# Mutations at a nanobody interface with the antitoxin HicB

A binder at this site on the antitoxin HicB from Peptoniphilaceae faces mixed chemistry. Hydrophobic side chains lie beside exposed backbone groups and charged lysines, so covering the nonpolar surface risks burying polar groups without partners. All structures and outcomes here come from computational prediction and scoring of the interface, not from measurement.

Target sequence: MKYLKHNGYIGDINFSEEDNLYYGKIQGIYAIVAYDGKNLEELKEDFKEAIKSYEEDFETEKAIKSFDDALVV

Starting nanobody: ELQLVESGGGLVQAGGSLTVSCAASGDTISNYLMGWSRQAPGKERELVAEIDIVGGTNYADTVKGRFTISRDNAKNTLYLQMNSLKPEDTAMYYCAALSADSESDDYDHWGQGTQVTVSG

Backbone model:
């Protein structure tokens, strides 16, 4: 079973023979958040950065939604 | 501190179905990566299934299409639905958790296990 784990997320691991590249995406989210790397070490680091970027966008979206909800009330 | 208690294990005939449950207490499971592992006598513990904080799942190849992991954050409970059971699925089944806030890559909360025995 080959899945990455970080900060409560999991991500799959695939290999492209054509591109000689590892790649994957974060599991369970609606958005497609992909990562890649030339080797498994670089893949894992890119996975961590993808989670960081996703969570930063999520916090911004959450803040905007909360503001909009307050205006409705 | 998060504590995990498995239940629902038992004796079932090959081809049958069984659901095992993991009741959590002391904390909510909503911020935990959750999983099921199993260990048969004389074998190493192996990951069976896991579900992340946003509902992403991963299954061992040996159980894909037969087992379904799910979580109910409102009931603070993790489930494993096991269908088309085989004698090879006989094992002690353990619930496991890893906090999303943890720097660890490995599950660090474990239950005591529930025995599943599949007879031919």
């Amino acid at each position: 079973m080959k899945y990455l784990k970080h900060n409560g997320y999991i991500g799959d691991i695939n290999f492209s023979e054509e591109d000689n590249l590892y790649y994957g995406k974060i599991q369970g989210i609606y958005a497609i958040v992909a990562y890649d790397g030339k080797n498994l070490e670089e893949l894992k680091e890119d996975f961590k950065e993808a989670i960081k970027s996703y969570e930063e966008d999520f916090e911004t979206e959450k803040a905007i939604k909360s503001f909009d909800d307050a205006l409705v009330v | 501190e998060l504590q995990l208690v498995e239940s629902g294990g038992g004796l079932v005939q090959a081809g049958g179905s069984l659901t095992v449950s993991c009741a959590a207490s002391g904390d909510t499971i909503s911020n935990y990566l959750m999983g099921w592992s199993r260990q048969a006598p004389g074998k190493e513990r192996e990951l069976v299934a896991e579900i992340d904080i946003v509902g992403g799942t991963n299954y061992a190849d040996t159980v894909k299409g037969r087992f379904t992991i799910s979580r109910d954050n409102a009931k603070n409970t993790l489930y494993l639905q096991m269908n088309s059971l085989k004698p090879e699925d006989t094992a002690m089944y353990y619930c496991a958790a890893l906090s999303a806030d943890s720097e660890s890559d490995d599950y660090d909360h474990w239950g005591q296990g529930t025995q599943v025995t599949v007879s031919g």

Numbering is sequential along each chain rather than by an antibody scheme. Target residues are always marked as such, and all others belong to the nanobody.

In the starting model, the second binding loop, CDR2, lies against target G8 and the strand residues Y9 and I10 that follow it. CDR1 contributes L33, while E50 in CDR2 and D105 in CDR3 form salt bridges with target K5 and K44, respectively. Each mutant is made from the best design so far, called the template.

## D105E and Y107D

In CDR3, D105 pairs with K44 on a target helix, and Y107 rests against target K5. The mutant scores below the template and has no reliable pose. Although the added negative charge might suit these lysines, it may not make up for altered reach and a lost ring.

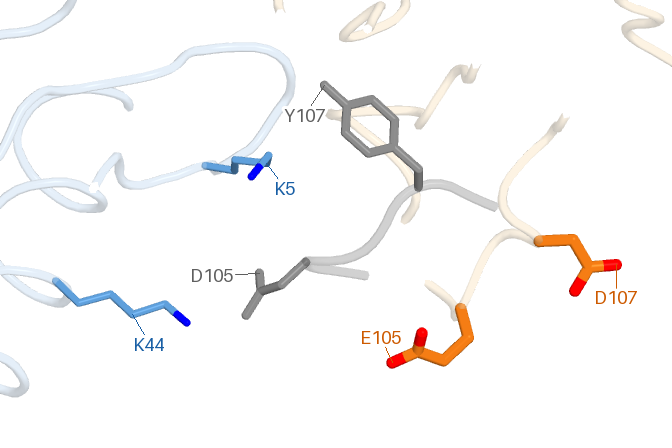
D105E and Y107D are overlaid on the template's pose near target K5 and K44, with old side chains gray, new ones orange and target residues blue. Throughout, dashed lines are the polar contacts of just the one model drawn; the discussion ignores those that don't recur across predictions.

## L33W, V54T and N58L

L33 contacts target K5 and I10. In CDR2, V54 meets target Y9, G28 and I29, and N58 meets target M1 and Y3. Predicted affinity decreases sharply, and the new contacts are uncertain. Crowding by tryptophan is one possible cause, but the changes in polarity at 54 and 58 could also contribute.

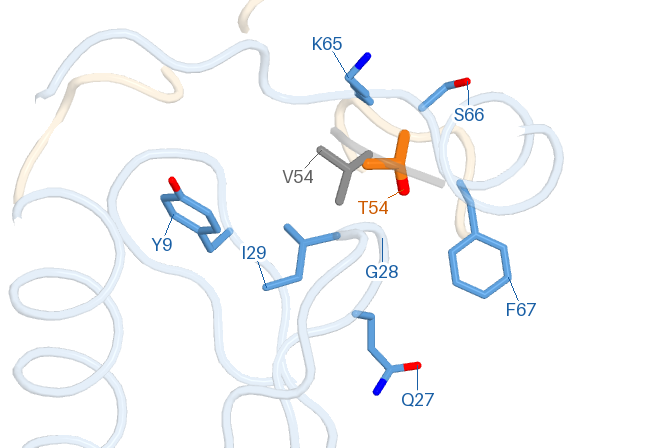
V54T is shown with target Y9, G28, I29 and nearby residues.

## D52S, G56L and D105N

D52 in CDR2 lies against target Y9 and I10 and hydrogen bonds to the latter's backbone. G56 grazes target I10, Q27 and G28, and D105 pairs with target K44. The combination is computed to be strongly unfavorable and cannot be placed with confidence. Leucine may not fit where glycine sits, and neutral N105 cannot form a salt bridge.

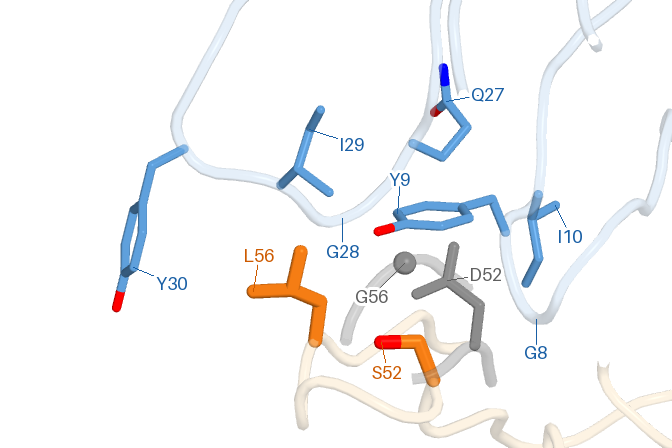
D52S and G56L appear beside target Y9, I10, Q27 and G28.

## D52H, A100N and D105E

These mutations replace D52 at the target strand, D105 at target K44, and A100 in CDR3, which touches target N7 and hydrogen bonds to it through its own backbone. The mutant scores far below the template. With no dependable pose, a poor fit of histidine against the strand is only a conjecture.

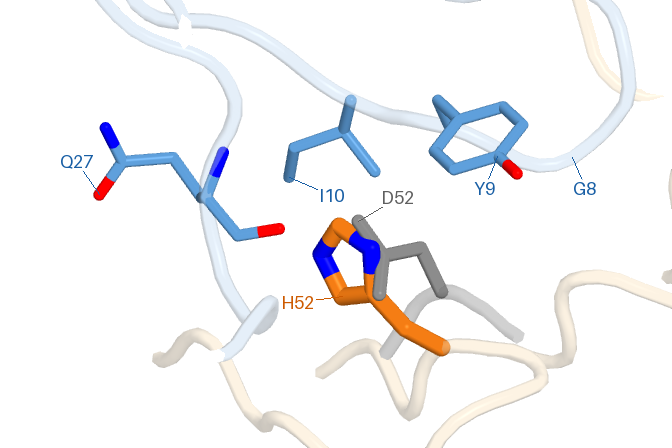
D52H is shown with target G8, Y9, I10 and Q27.

## V54I, D105N and Y107N

V54 sits among target Y9, G28 and I29, while D105 and Y107 meet target K44 and K5. Replacing all three is predicted to be harmful, and the binding geometry is unresolved. Isoleucine is a conservative change, so the loss of charge and aromatic surface in CDR3 seems the likelier cause.

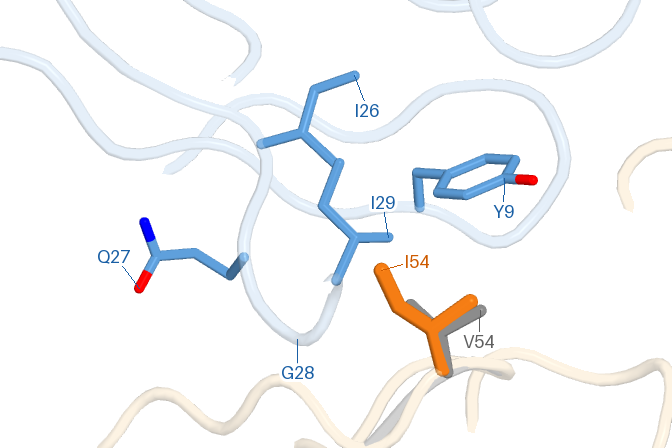
V54I is overlaid on the template's pose near target Y9, G28 and I29.

## D52S, S99P and A100K

D52 hydrogen bonds to the backbone of target I10, S99 in CDR3 has no consistent partner, and A100 contacts target N7. Predicted affinity increases greatly, and this mutant becomes the template.

S52 stays against target Y9 and I10 without the hydrogen bond. K100 lies along target N7, bonds to its backbone and forms a salt bridge with E55 on a target helix. P99 makes no lasting contact but may stiffen the loop. Framework L47 and N58 lose contact with target M1, and E50 with target I10. The lysine's reach and the lower cost of burying serine instead of aspartate may outweigh these losses, although no single mutation can be credited.

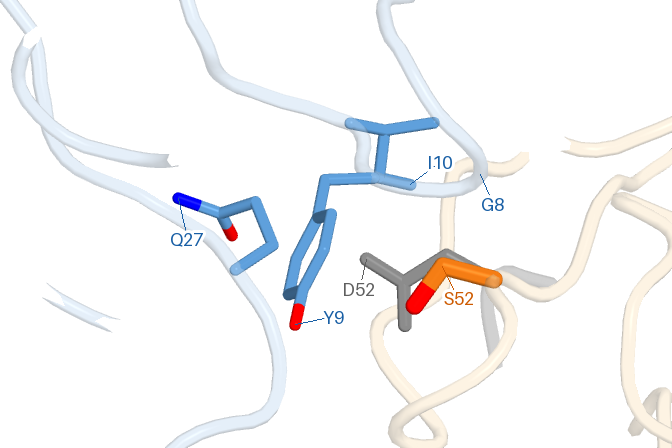
D52S appears alongside target G8, Y9, I10 and Q27.

## N58D and K100L

N58 now rests on target Y3, and K100 engages target N7 and E55. The pair of mutations is predicted to be very harmful and yields no trustworthy pose. Leucine cannot reproduce lysine's polar side-chain interactions, and aspartate may be costly to strip of water beside an aromatic ring.

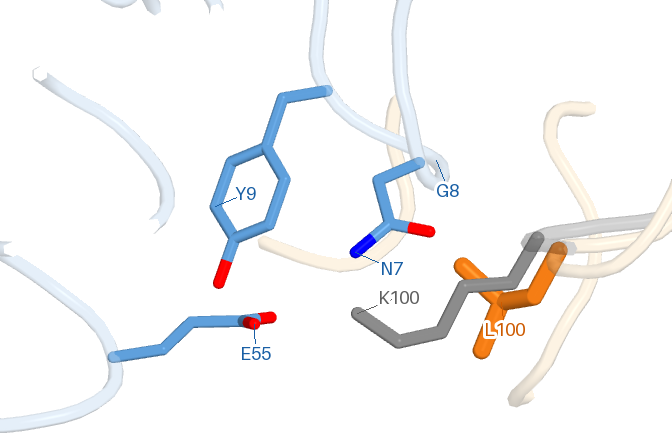
K100L is overlaid on the template's pose near target N7, G8, Y9 and E55.

## V54N and G56V

V54 contacts target Y9, G28 and I29, while G56 only brushes the neighboring surface. The mutant falls far short of the template in predicted affinity, and its placement is uncertain. Asparagine may be too polar for this patch, or branched valine may distort a CDR2 turn that glycine permits.

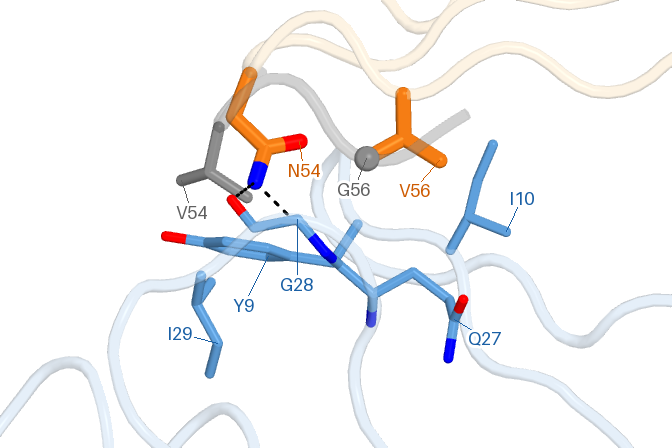
V54N and G56V are shown with target Y9, I10 and Q27 through I29.

## L33Y, E50H and S52A

L33 covers target K5, G8 and I10, E50 pairs with target K5, and S52 touches target Y9 and I10. Together the mutations are computed to be highly unfavorable.

The pose shifts. Y33 keeps leucine's contacts and adds hydrogen bonds to the backbone of target H6 and G8. H50 meets target Y3 and I10 without the salt bridge, and A52 retains only target I10. V54 and G56 gain backbone hydrogen bonds with target G8 and G28, respectively, but I53 leaves target Y9, and V54 leaves target G28 and I29. The new hydrogen bonds apparently do not repay the lost charge pair and packing.

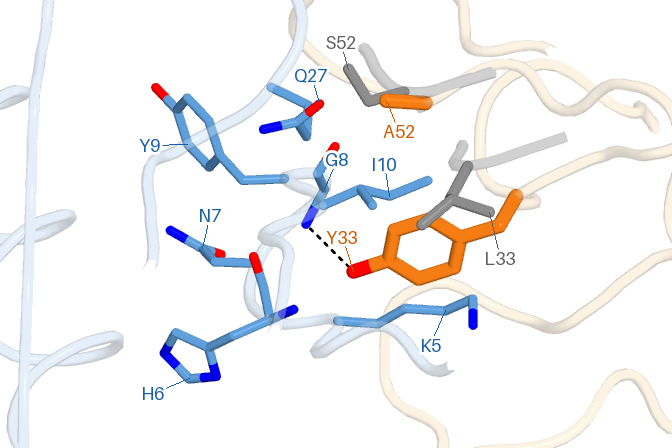
L33Y and S52A appear with target K5 through I10 and Q27.

## L33F and N58D

L33 lies against target K5, G8 and I10, and N58 against target Y3. Predicted affinity decreases steeply, with no credible pose to explain why. N58D has now appeared in two poor mutants, which casts suspicion on the charge without clearing the larger phenylalanine.

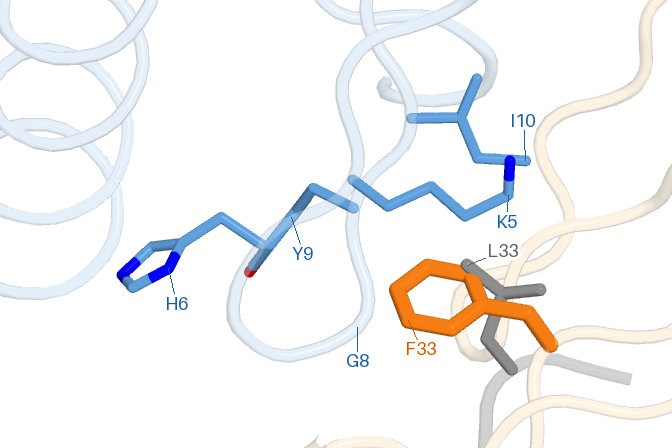
L33F is shown among target K5, H6, G8, Y9 and I10.

## G55H and D105G

G55 in CDR2 skims target G28, while D105 touches target K5 and pairs with target K44. This mutant scores far below the template.

H55 remains peripheral, and G105 loses the salt bridge and nearly all contact with target K5, although E50 regains target I10. Removing the carboxylate is the most direct explanation, but a backbone penalty for replacing G55 is also possible.

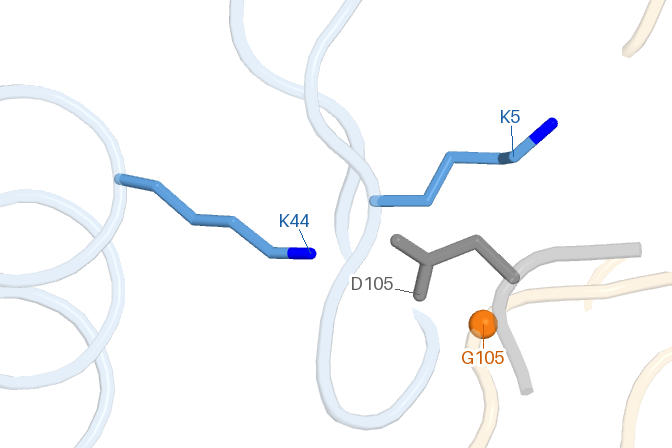
D105G appears with target K5 and K44.

## I53V and Y107G

I53 in CDR2 contacts target G8 and Y9 and shares a backbone hydrogen bond with that glycine. Y107 only just reaches target K5. The mutations are predicted to be severely harmful, and no pose is well defined. The slight contact of Y107 does not explain so large an effect, though glycine might loosen CDR3.

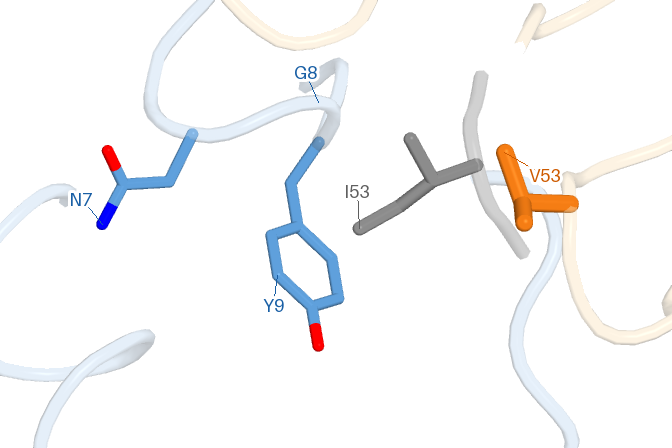
I53V is shown beside target N7, G8 and Y9.

## I53V and V54Y

Here I53, against target G8 and Y9, changes together with V54, against target Y9, G28 and I29. The mutant scores above the template and replaces it.

V53 keeps the backbone hydrogen bond with target G8 but leaves target Y9, while Y54 lies against both. N58 gains a hydrogen bond to the backbone of target M1. K100 gains a backbone-to-backbone bond with target G8, giving up its hydrogen bond to target N7 and salt bridge with target E55, and L33 loses target I10. The tyrosine ring may cover surface that the shorter valine vacates. I53V is evidently tolerable in this setting, which points toward Y107G as the liability in the preceding mutant.

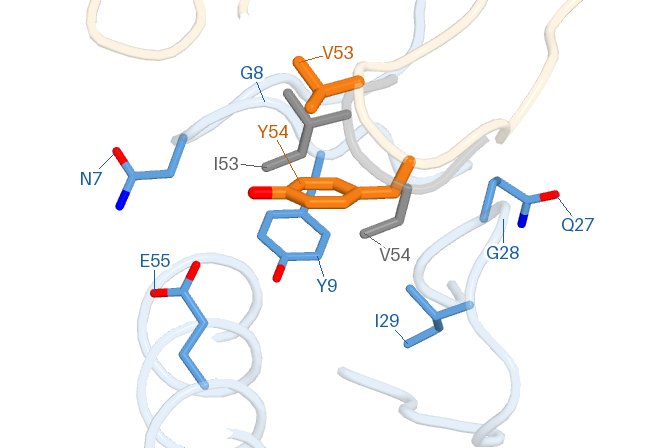
I53V and V54Y appear with target N7 through Y9, Q27 through I29, and E55.

## T57F, K100N and D105Y

T57 in CDR2 lightly touches target Y3, I10 and Q27. K100 meets target N7 and G8, and D105 pairs with target K44. A large decrease in predicted affinity follows, without a reliable pose. Tyrosine cannot keep the salt bridge, a plausible cost given the other losses involving D105, though the accompanying mutations may add to it.

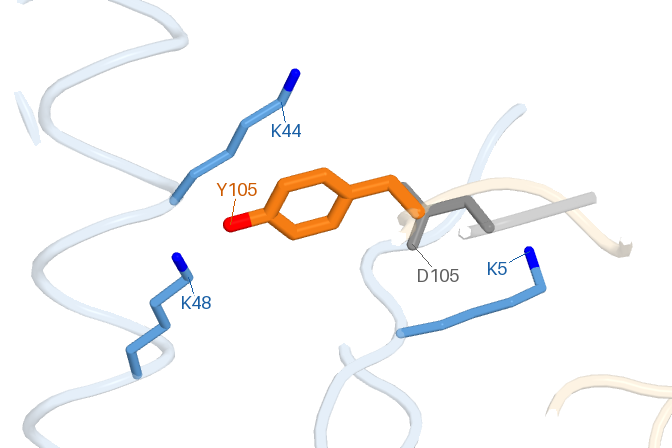
D105Y is shown with target K5, K44 and K48.

## Y54G and N58D

Y54 covers target G8 and Y9, while N58 rests on target Y3 and bonds to the backbone of target M1. The pair is computed to be very unfavorable, leaving the new contacts undetermined. Either mutation could be responsible: glycine removes the ring, and the aspartate side chain cannot donate a hydrogen bond as asparagine can.

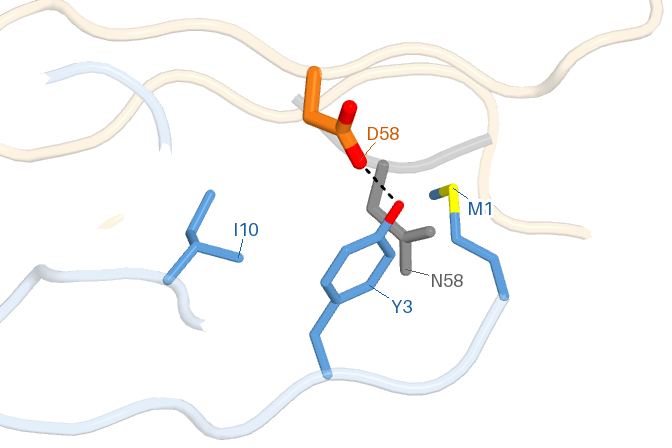
N58D appears beside target M1, Y3 and I10.

## L33T and L98K

L33 contacts target K5 and G8, and L98 in CDR3 lies at the fringe of the same lysine. The mutant scores far below the template and has no convincing pose. Threonine offers less nonpolar surface, and K98 may repel target K5.

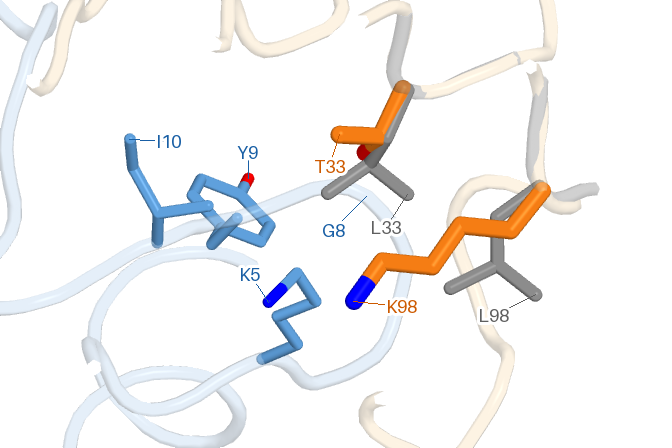
L33T and L98K are overlaid on the template's pose near target K5, G8, Y9 and I10.

## L33H and N58M

L33 sits against target K5 and G8, and N58 engages target M1 and Y3. Changing both is predicted to be strongly harmful.

H33 keeps leucine's contacts, adds target Y9 and bonds to the backbone of target G8. M58 spreads over target Y3, I10, D12 and Q27 but loses the bond to target M1. Elsewhere, E50 reaches target I10, E103 pairs with target K48, and the D105 backbone bonds to target K5, while S52 leaves target Y9 and K100 loses its bond with target G8. These contacts do not readily explain the outcome, although burying a polar histidine may be costly.

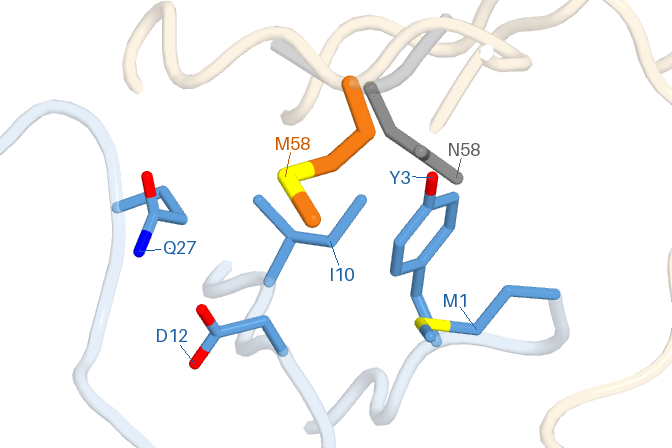
N58M is shown with target M1, Y3, I10, D12 and Q27.

## The final design and the preferences of the site

The best design carries D52S, I53V, V54Y, S99P and A100K. It scores far above the starting nanobody, and its interface is predicted with moderate confidence.

Final nanobody: ELQLVESGGGLVQAGGSLTVSCAASGDTISNYLMGWSRQAPGKERELVAEISVYGGTNYADTVKGRFTISRDNAKNTLYLQMNSLKPEDTAMYYCAALPKDSESDDYDHWGQGTQVTVSG

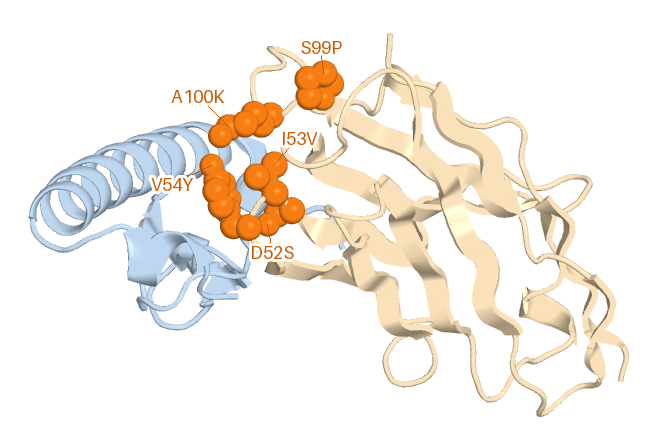
The final complex is shown with the target pale blue, the nanobody pale orange and side chains that differ from the start as orange spheres.

The predictions favor a binder that follows the target backbone from N7 to I10 and supplies acidic partners for the nearby lysines. Because every mutation is tested alongside others, preferences at single positions remain inferences. In CDR2, the favored combination is a small neutral residue at 52, an aliphatic residue at 53 whose backbone bonds to target G8, and tyrosine at 54 against target G8 and Y9. Asparagine suits 58, near target M1 and Y3. In CDR3, proline at 99 and lysine at 100 are favored together, and the lysine's contact with target N7 persists even where its salt bridge does not.

Around this core, the models favor E50 paired with target K5, D105 paired with target K44, and the nonpolar surfaces of L33 and Y107 against target K5. They disfavor combinations that put aromatic or polar residues at 33, aspartate or hydrophobic residues at 58, or bulk at G55 and G56, as well as those that replace either acid or strip the side chains from 54 and 107. Extra contacts and hydrogen bonds are not enough to raise predicted affinity when they displace this arrangement.